# Mutations of a nanobody against an Actinoplanes LppP/LprE lipoprotein

A proline set in a helix marks the site studied here on the LppP/LprE lipoprotein of Actinoplanes. Its ring offers a small, rigid, nonpolar surface to the binder, a 123-residue nanobody (VHH). All structures and binding outcomes below come from computational prediction, not from measurement.

Target sequence: MTIPHLRVPRLLRHCAVAVTCLLPATAAVAHAAPQSPPPADETTTAPAPPAKLSPAQRKVLTDATRRFRDVDEALAAGYLATDQCVPGMGWHYAHPGLSAGDAIDPVWPEVLLYVPGRDGTPRLVGVEYFKADADQDLNTDTDRPTLFGHPFDGPMAGHEMPPGAPPMPAHYDLHVWLYLTNPAGQLTNENPRIICP

Starting nanobody: DVQLVESGGGLVQPGGSLRLSCAASGFTEDEAIQGWFRQAPGKEREFIGAILDPLGMRFYAVSEWGRFTISRDNSKNTLYLQMNSLRPEDTAVYYCAANPEPKKFSVATVMYWGQGTLVTVSS

Co-folded model of the target and the binder:
Amino acid sequence: MTIPHLRVPRLLRHCAVAVTCLLPATAAVAHAAPQSPPPADETTTAPAPPAKLSPAQRKVLTDATRRFRDVDEALAAGYLATDQCVPGMGWHYAHPGLSAGDAIDPVWPEVLLYVPGRDGTPRLVGVEYFKADADQDLNTDTDRPTLFGHPFDGPMAGHEMPPGAPPMPAHYDLHVWLYLTNPAGQLTNENPRIICP
Amino acid sequence: DVQLVESGGGLVQPGGSLRLSCAASGFTEDEAIQGWFRQAPGKEREFIGAILDPLGMRFYAVSEWGRFTISRDNSKNTLYLQMNSLRPEDTAVYYCAANPEPKKFSVATVMYWGQGTLVTVSS
Repeated sequence: MTIPHLRVPRLLRHCAVAVTCLLPATAAVAHAAPQSPPPADETTTAPAPPAKLSPAQRKVLTDATRRFRDVDEALAAGYLATDQCVPGMGWHYAHPGLSAGDAIDPVWPEVLLYVPGRDGTPRLVGVEYFKADADQDLNTDTDRPTLFGHPFDGPMAGHEMPPGAPPMPAHYDLHVWLYLTNPAGQLTNENPRIICP
Repeated sequence: DVQLVESGGGLVQPGGSLRLSCAASGFTEDEAIQGWFRQAPGKEREFIGAILDPLGMRFYAVSEWGRFTISRDNSKNTLYLQMNSLRPEDTAVYYCAANPEPKKFSVATVMYWGQGTLVTVSS
């Protein structure tokens, strides 16, 4: 059965409310003094920094995936060269069997992300983990997966698709920029260094 | 148990269009991948595109992007390949393929093949 195209009628996000930020003209100033941090109150803890993998976790992933820098190894392992370049993400080489499964295995990403190298040969830039949203309802997230404890993004109706491509089903995903640093964060979905031709 | 029967091949002029059909029977698994490959004379069989059910995810070979479209009529258990802007190099035998275990979908790992339908693009 084909998943229907999900339509999201969002006008503008309104933070209409919102915006109230009034701003603070803080006179702030000060160059930070070197002090011990005060004890944190759990209800007022500062936002966490962007998530990233530990060095050991990243090594598990790079050990498992460095062979796919040779795109022929990815094809032999069952990944399909499937789409056009998506700005901020690259070309998706997706593994349909892994995409069908519910399990997330760190050493078997559902998607490998490529850009063209200088000679046109695909260059591996990262990996993506993917799980279809079991109920296809963008308003529920009871089956959100994690990778090493990091929650996936979603649920979402679909990525930017190349013109003419059908939309993806509703899903969760997590991008890991193992081979081309994402200045916005290792686990942040879009990498501004990825430019499509 | 699974049988795949292609139809719709034939002779078509360059620039023309053709729609191939693949009627499947015995294919009742909740999760499966179905798709199209082709084999031109003297060449290896190559992947064209596929649908992963029941999600409806579609996969297309990069080289055929924009000219070929896969669709499916669930009520008839029939997979289609719409081919537009055909060129003489699209001349090949086109094969429907299916795996009830969608872990792999390559020439070496497809479990069920159709007999193929010949498409000839020639003036």

Numbering is sequential along each chain and follows no antibody scheme. At the start, the binder's I33 in CDR1 and its L52 and F59 in CDR2 all rest against target P96. Each mutant is built on and compared with the reference, the best design up to that point.

## 1. F59Y

F59Y is predicted to impair binding severely. In the reference, binder F59 lies against target L80, T82, A94 and P96, whereas the mutant has no reliable placement on the target. Tyrosine keeps the ring but adds a hydroxyl, which may lack room or a hydrogen-bond partner in this mostly nonpolar patch.

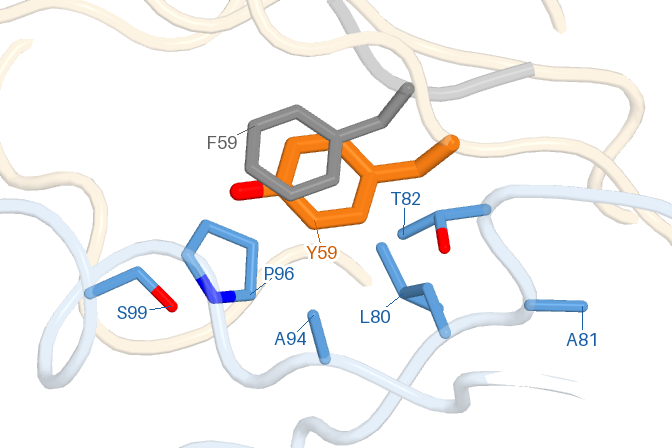
F59Y, with the old side chain in gray, the new one in orange and target L80, A81, T82, A94, P96 and S99 in blue. Each close-up shows one of several predicted models, with close polar atoms joined by dashes; the text counts only contacts that most of the models share.

## 2. E29F

E29F is predicted to improve binding, and this mutant becomes the reference. Neither the charged glutamate nor the aromatic phenylalanine at this CDR1 position keeps steady contact with the target, so direct contacts do not explain the gain. The nanobody does shift: its F59 gains target A81, its L52 leaves target S99 and A100, and its R58 leaves target P166.

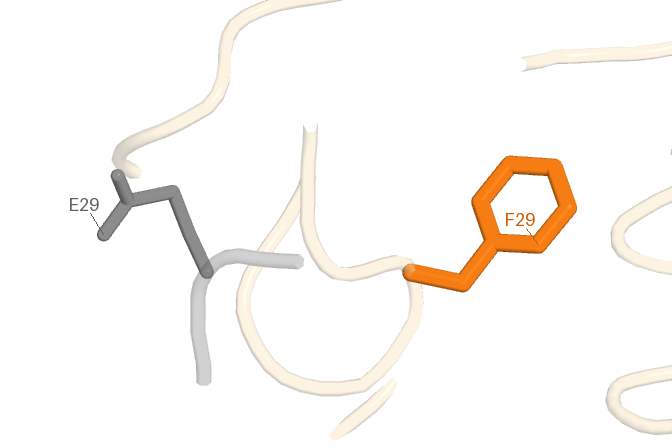
E29F, with the old binder laid onto the new pose and no target residue near enough to draw.

## 3. L55F

The CDR2 mutation L55F is predicted to diminish binding sharply. Binder L55 sits against target S99, F130 and P169 in the reference, but with phenylalanine the complex becomes uncertain. Both side chains are hydrophobic, which suggests that the larger, flat ring is the wrong shape for this space.

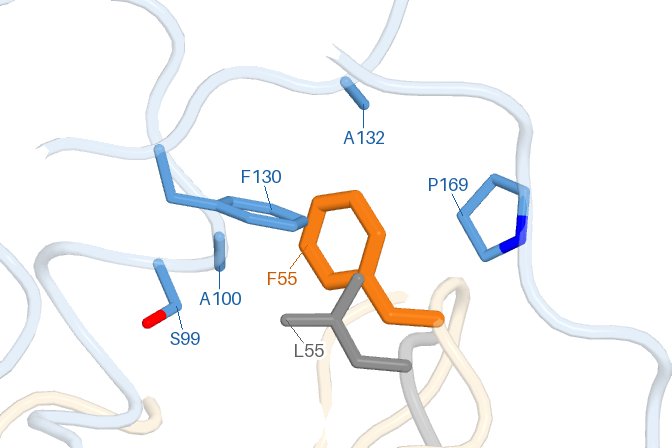
L55F beside target S99, A100, F130, A132 and P169.

## 4. F105G

In CDR3, F105G is predicted to impair binding greatly. Binder F105 only grazes target L80, too little to explain why the mutant lacks a well-defined binding mode. Exchanging a large ring for flexible glycine may loosen the loop itself.

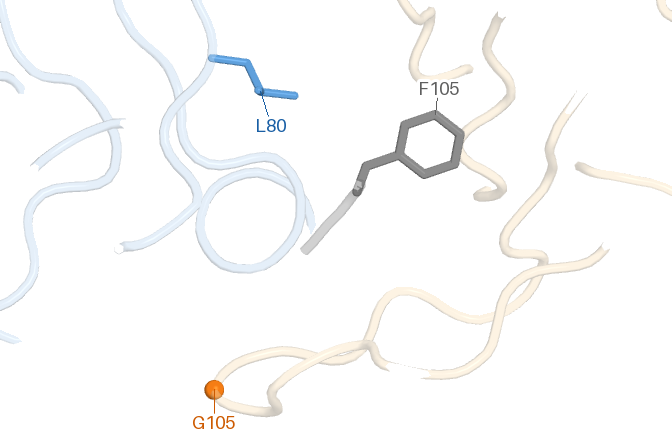
F105G near target L80, with the mutant laid onto the reference pose.

## 5. I33F

I33F is predicted to diminish binding by a wide margin. The binder's isoleucine, in CDR1, meets the ring of target P96, and no dependable arrangement emerges with phenylalanine. Because binder L52 and F59 touch the same proline, a bulkier residue may crowd the group.

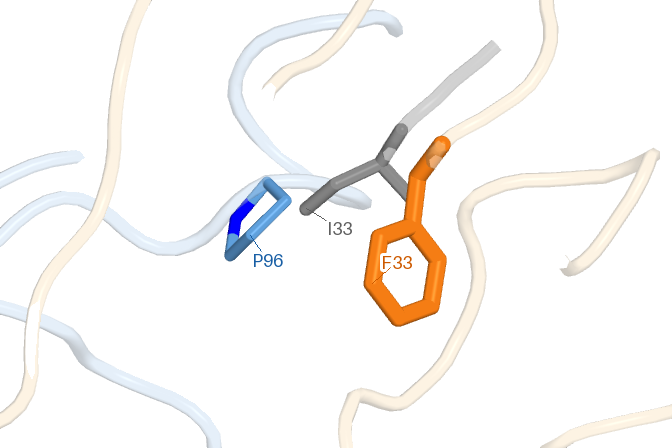
I33F next to target P96.

## 6. F59Y

Made this time alongside the retained F29, F59Y is again predicted to impair binding severely. Binder F59 now contacts target A81 as well as L80, T82, A94 and P96, and the tyrosine mutant cannot be positioned with confidence. The shifted interface seems no more able to accommodate the hydroxyl.

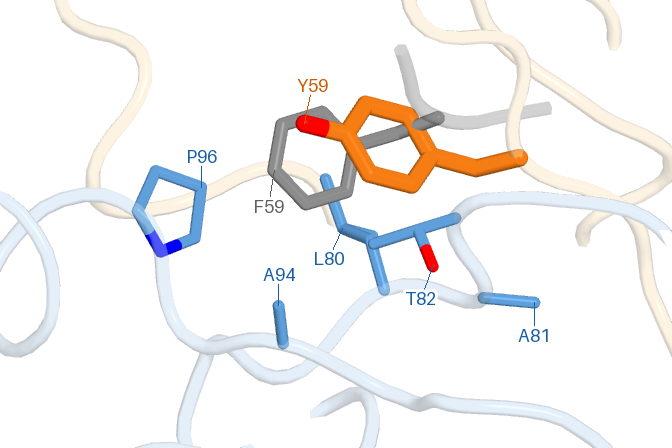
F59Y among target L80, A81, T82, A94 and P96.

## 7. F59V

F59V is predicted to diminish binding strongly. The binder's ring bridges target loop residues L80, A81 and T82, strand residue A94 and helix residue P96, while the valine mutant finds no convincing fit. Valine is nonpolar but probably too short to span these three elements.

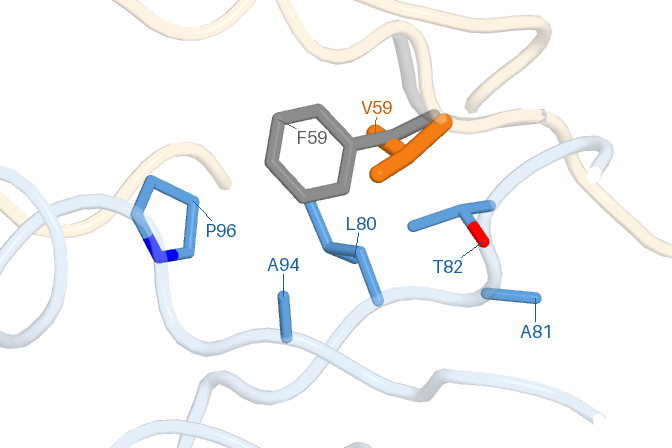
F59V laid onto the reference pose, with target L80, A81, T82, A94 and P96.

## 8. L52K

In CDR2, L52K is predicted to impair binding heavily. Binder L52 makes a nonpolar contact with target P96, and with lysine the nanobody's position is unresolved. A proline ring offers nothing to offset a positive charge, so burying lysine beside it is likely to be costly.

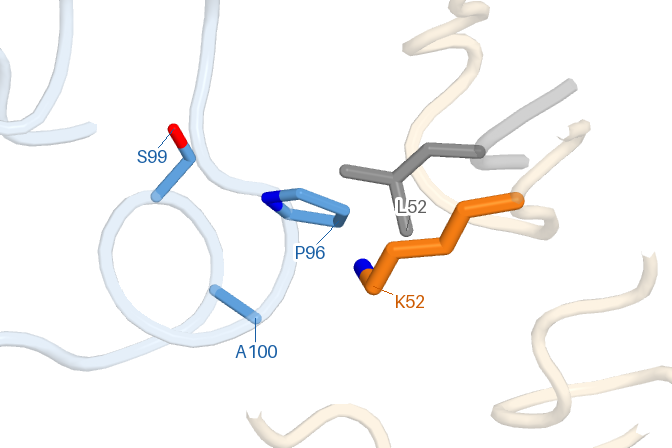
L52K beside target P96, S99 and A100.

## 9. R58V

R58V is predicted to diminish binding greatly. Binder R58, in CDR2, only brushes target A81, T82, P162 and A165, yet the mutant yields no trustworthy complex. Such light contacts do not account for the loss, although arginine's reach or its charged guanidinium group may matter.

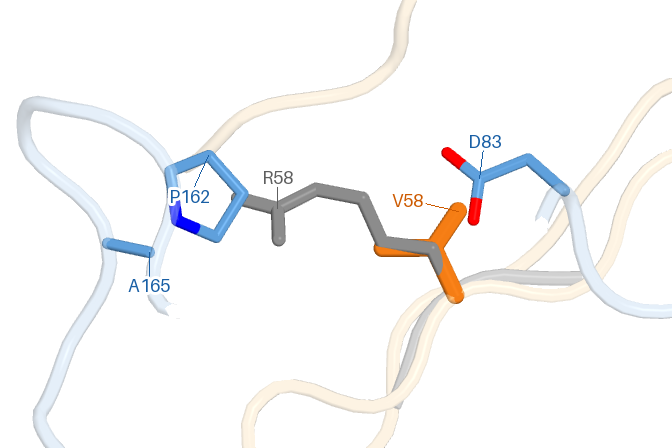
R58V laid onto the reference pose, near target D83, P162 and A165.

## 10. F59G

F59G is predicted to impair binding drastically. Glycine removes the whole side chain that covers target L80, A81, T82, A94 and P96, and no clear bound arrangement remains. The likely cause is a gap where the ring had buried nonpolar surface.

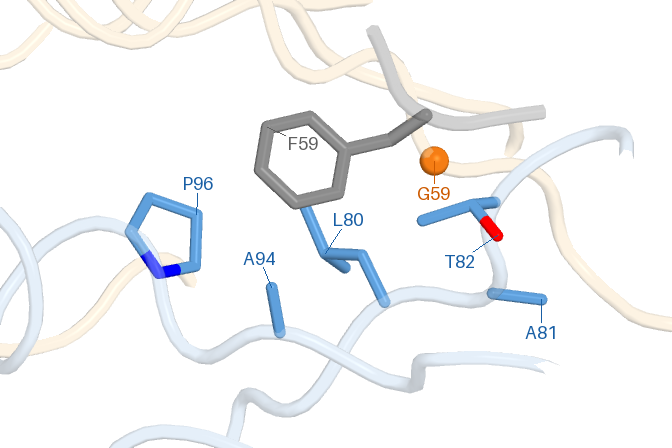
F59G laid onto the reference pose, with target L80, A81, T82, A94 and P96.

## 11. K104Q

The CDR3 mutation K104Q is predicted to boost binding, and it joins E29F in the reference. The binder's lysine donates a hydrogen bond to the backbone of target A76 and leans on A77. Glutamine moves both contacts one residue along the target, bonding to the backbone of A77 and resting against G78. A shorter, neutral amide may better suit this spot, where a helix gives way to a loop.

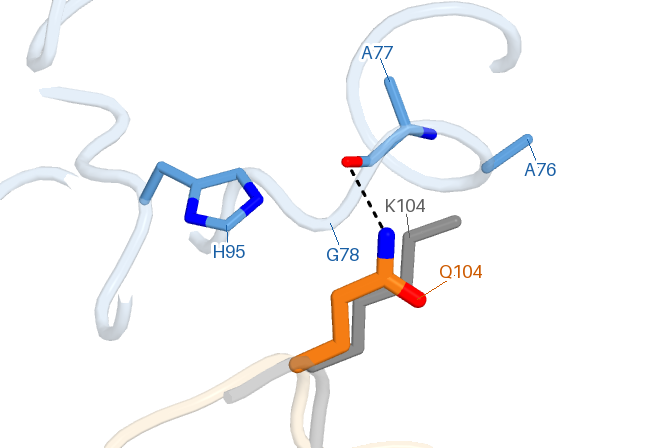
K104Q with target A76, A77, G78 and H95.

## 12. R58K

R58K is predicted to diminish binding sharply. In the current reference, binder R58 lies against target D83, P162 and A165, whereas the lysine mutant has no reliable placement. Positive charge alone therefore appears insufficient. Lysine and valine both lack arginine's broad, flat guanidinium group, which may be the feature this position needs.

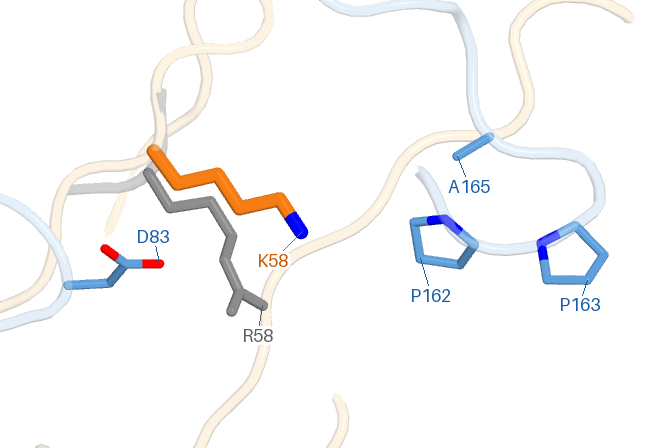
R58K near target D83, P162, P163 and A165.

## 13. L55T

L55T is predicted to impair binding severely. The binder's leucine contacts target S99, F130 and P169, but with threonine the interface is poorly defined. Being shorter and more polar, threonine probably covers the target's phenylalanine and proline rings less well.

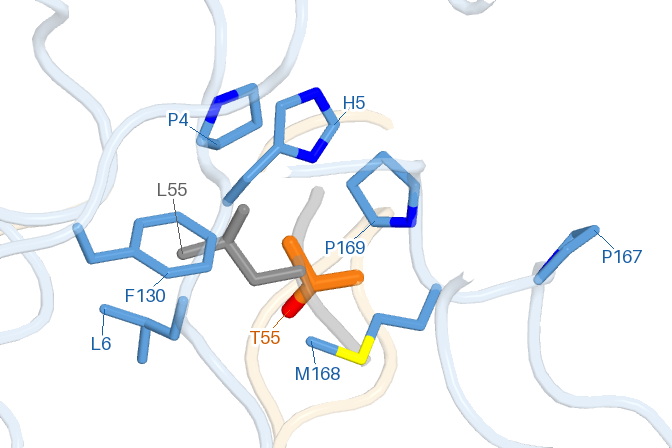
L55T with target residues including F130, P167, M168 and P169.

## 14. L55G

At the same position, L55G is predicted to diminish binding greatly. No side chain is left to meet target S99, F130 and P169, and the mutant settles into no convincing position. Together with the phenylalanine and threonine mutants, this suggests a need for a nonpolar residue of leucine's size and shape.

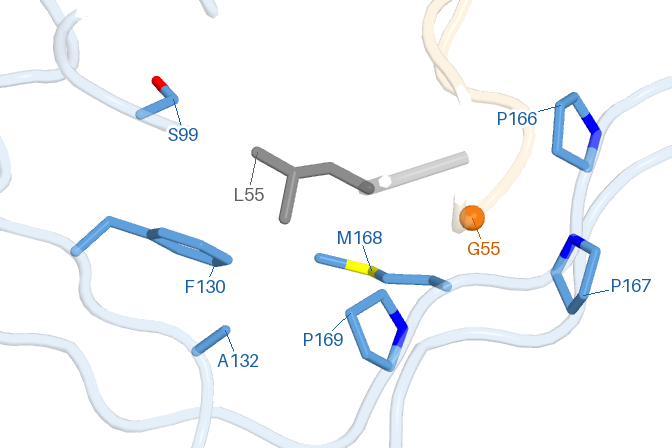
L55G laid onto the reference pose, with target residues including S99, F130, A132 and P169.

## 15. F59T

F59T is predicted to impair binding strongly. The ring's contacts with target L80, A81, T82, A94 and P96 give way to an uncertain complex. Threonine plausibly combines two drawbacks, being as short as valine and carrying a hydroxyl as tyrosine does.

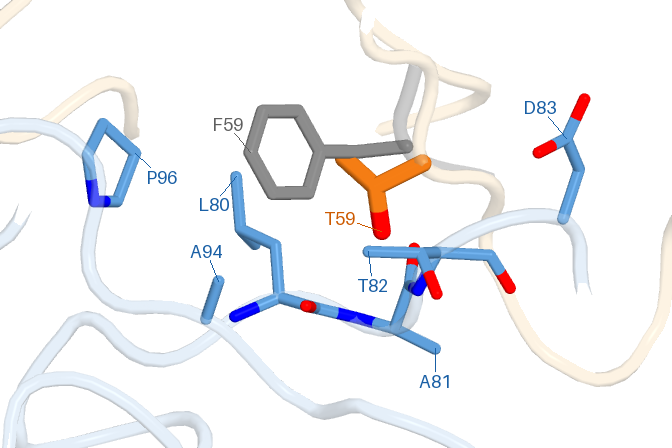
F59T laid onto the reference pose, with target L80, A81, T82, D83, A94 and P96.

## 16. P54S

In CDR2, P54S is predicted to improve binding, and the mutation is kept. Proline and serine alike only skim target P169, and the contacts that change belong to their neighbours. Binder G56 gains a backbone-to-backbone hydrogen bond with target P167, binder L55 reaches target A100, and binder R58 trades target P162 for P166. Removing proline's constraint on the backbone may let CDR2 settle against the target loop.

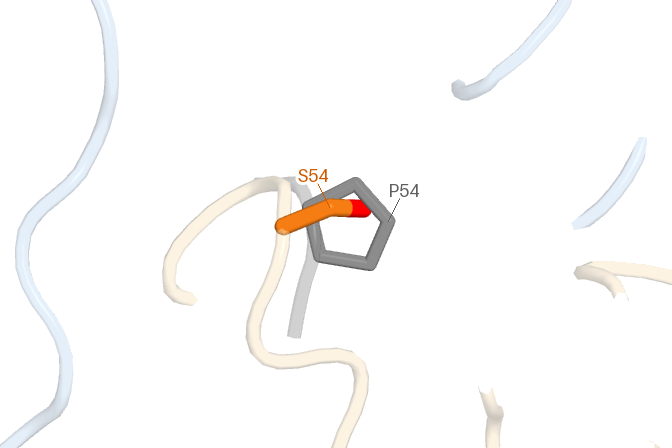
P54S, with no target residue near enough to draw.

## The best design

The best design of the series carries E29F, P54S and K104Q. Together, these mutations are predicted to boost binding greatly over the starting nanobody, and the interface is modelled with confidence.

Final nanobody: DVQLVESGGGLVQPGGSLRLSCAASGFTFDEAIQGWFRQAPGKEREFIGAILDSLGMRFYAVSEWGRFTISRDNSKNTLYLQMNSLRPEDTAVYYCAANPEPKQFSVATVMYWGQGTLVTVSS

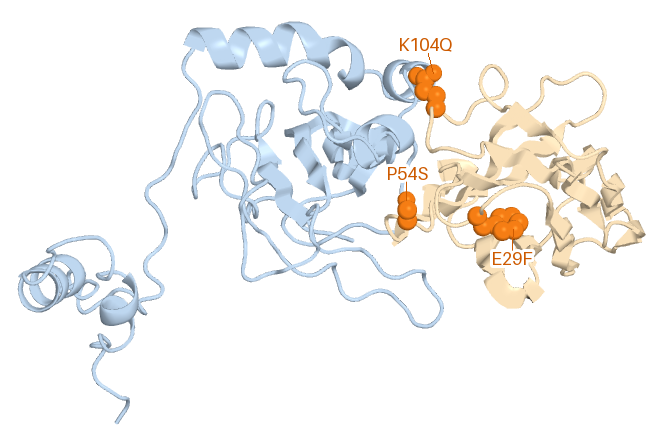
The whole final complex, with the target in pale blue, the binder in pale orange and the side chains changed by E29F, P54S and K104Q as orange spheres.

## What this target wants from a binder

The predictions favor a closely fitted nonpolar group around target P96, made of binder I33, L52 and F59, with F59 also spanning target L80, T82 and A94. They likewise favor leucine at binder position 55, against target F130 and P169.

Polar contacts complete the modelled interface. Arginine is preferred at binder position 58, where it forms a salt bridge with target D83 in the final design, and glutamine over lysine at 104, where it bonds to the backbone of target A77. Binder G56 and Y60 pair their backbones with target P167 and A81, respectively, although no mutant tests those positions. Binder F29, S54 and F105 are favored despite little or no target contact, perhaps through their effects on loop shape.

The predictions argue against larger rings at binder positions 33 and 55, smaller side chains at 55 and 59, a hydroxyl at 59, lysine at 52, valine or lysine at 58, and glycine at 105. Even exchanges as conservative as F59Y and R58K are predicted to impair binding severely at this site.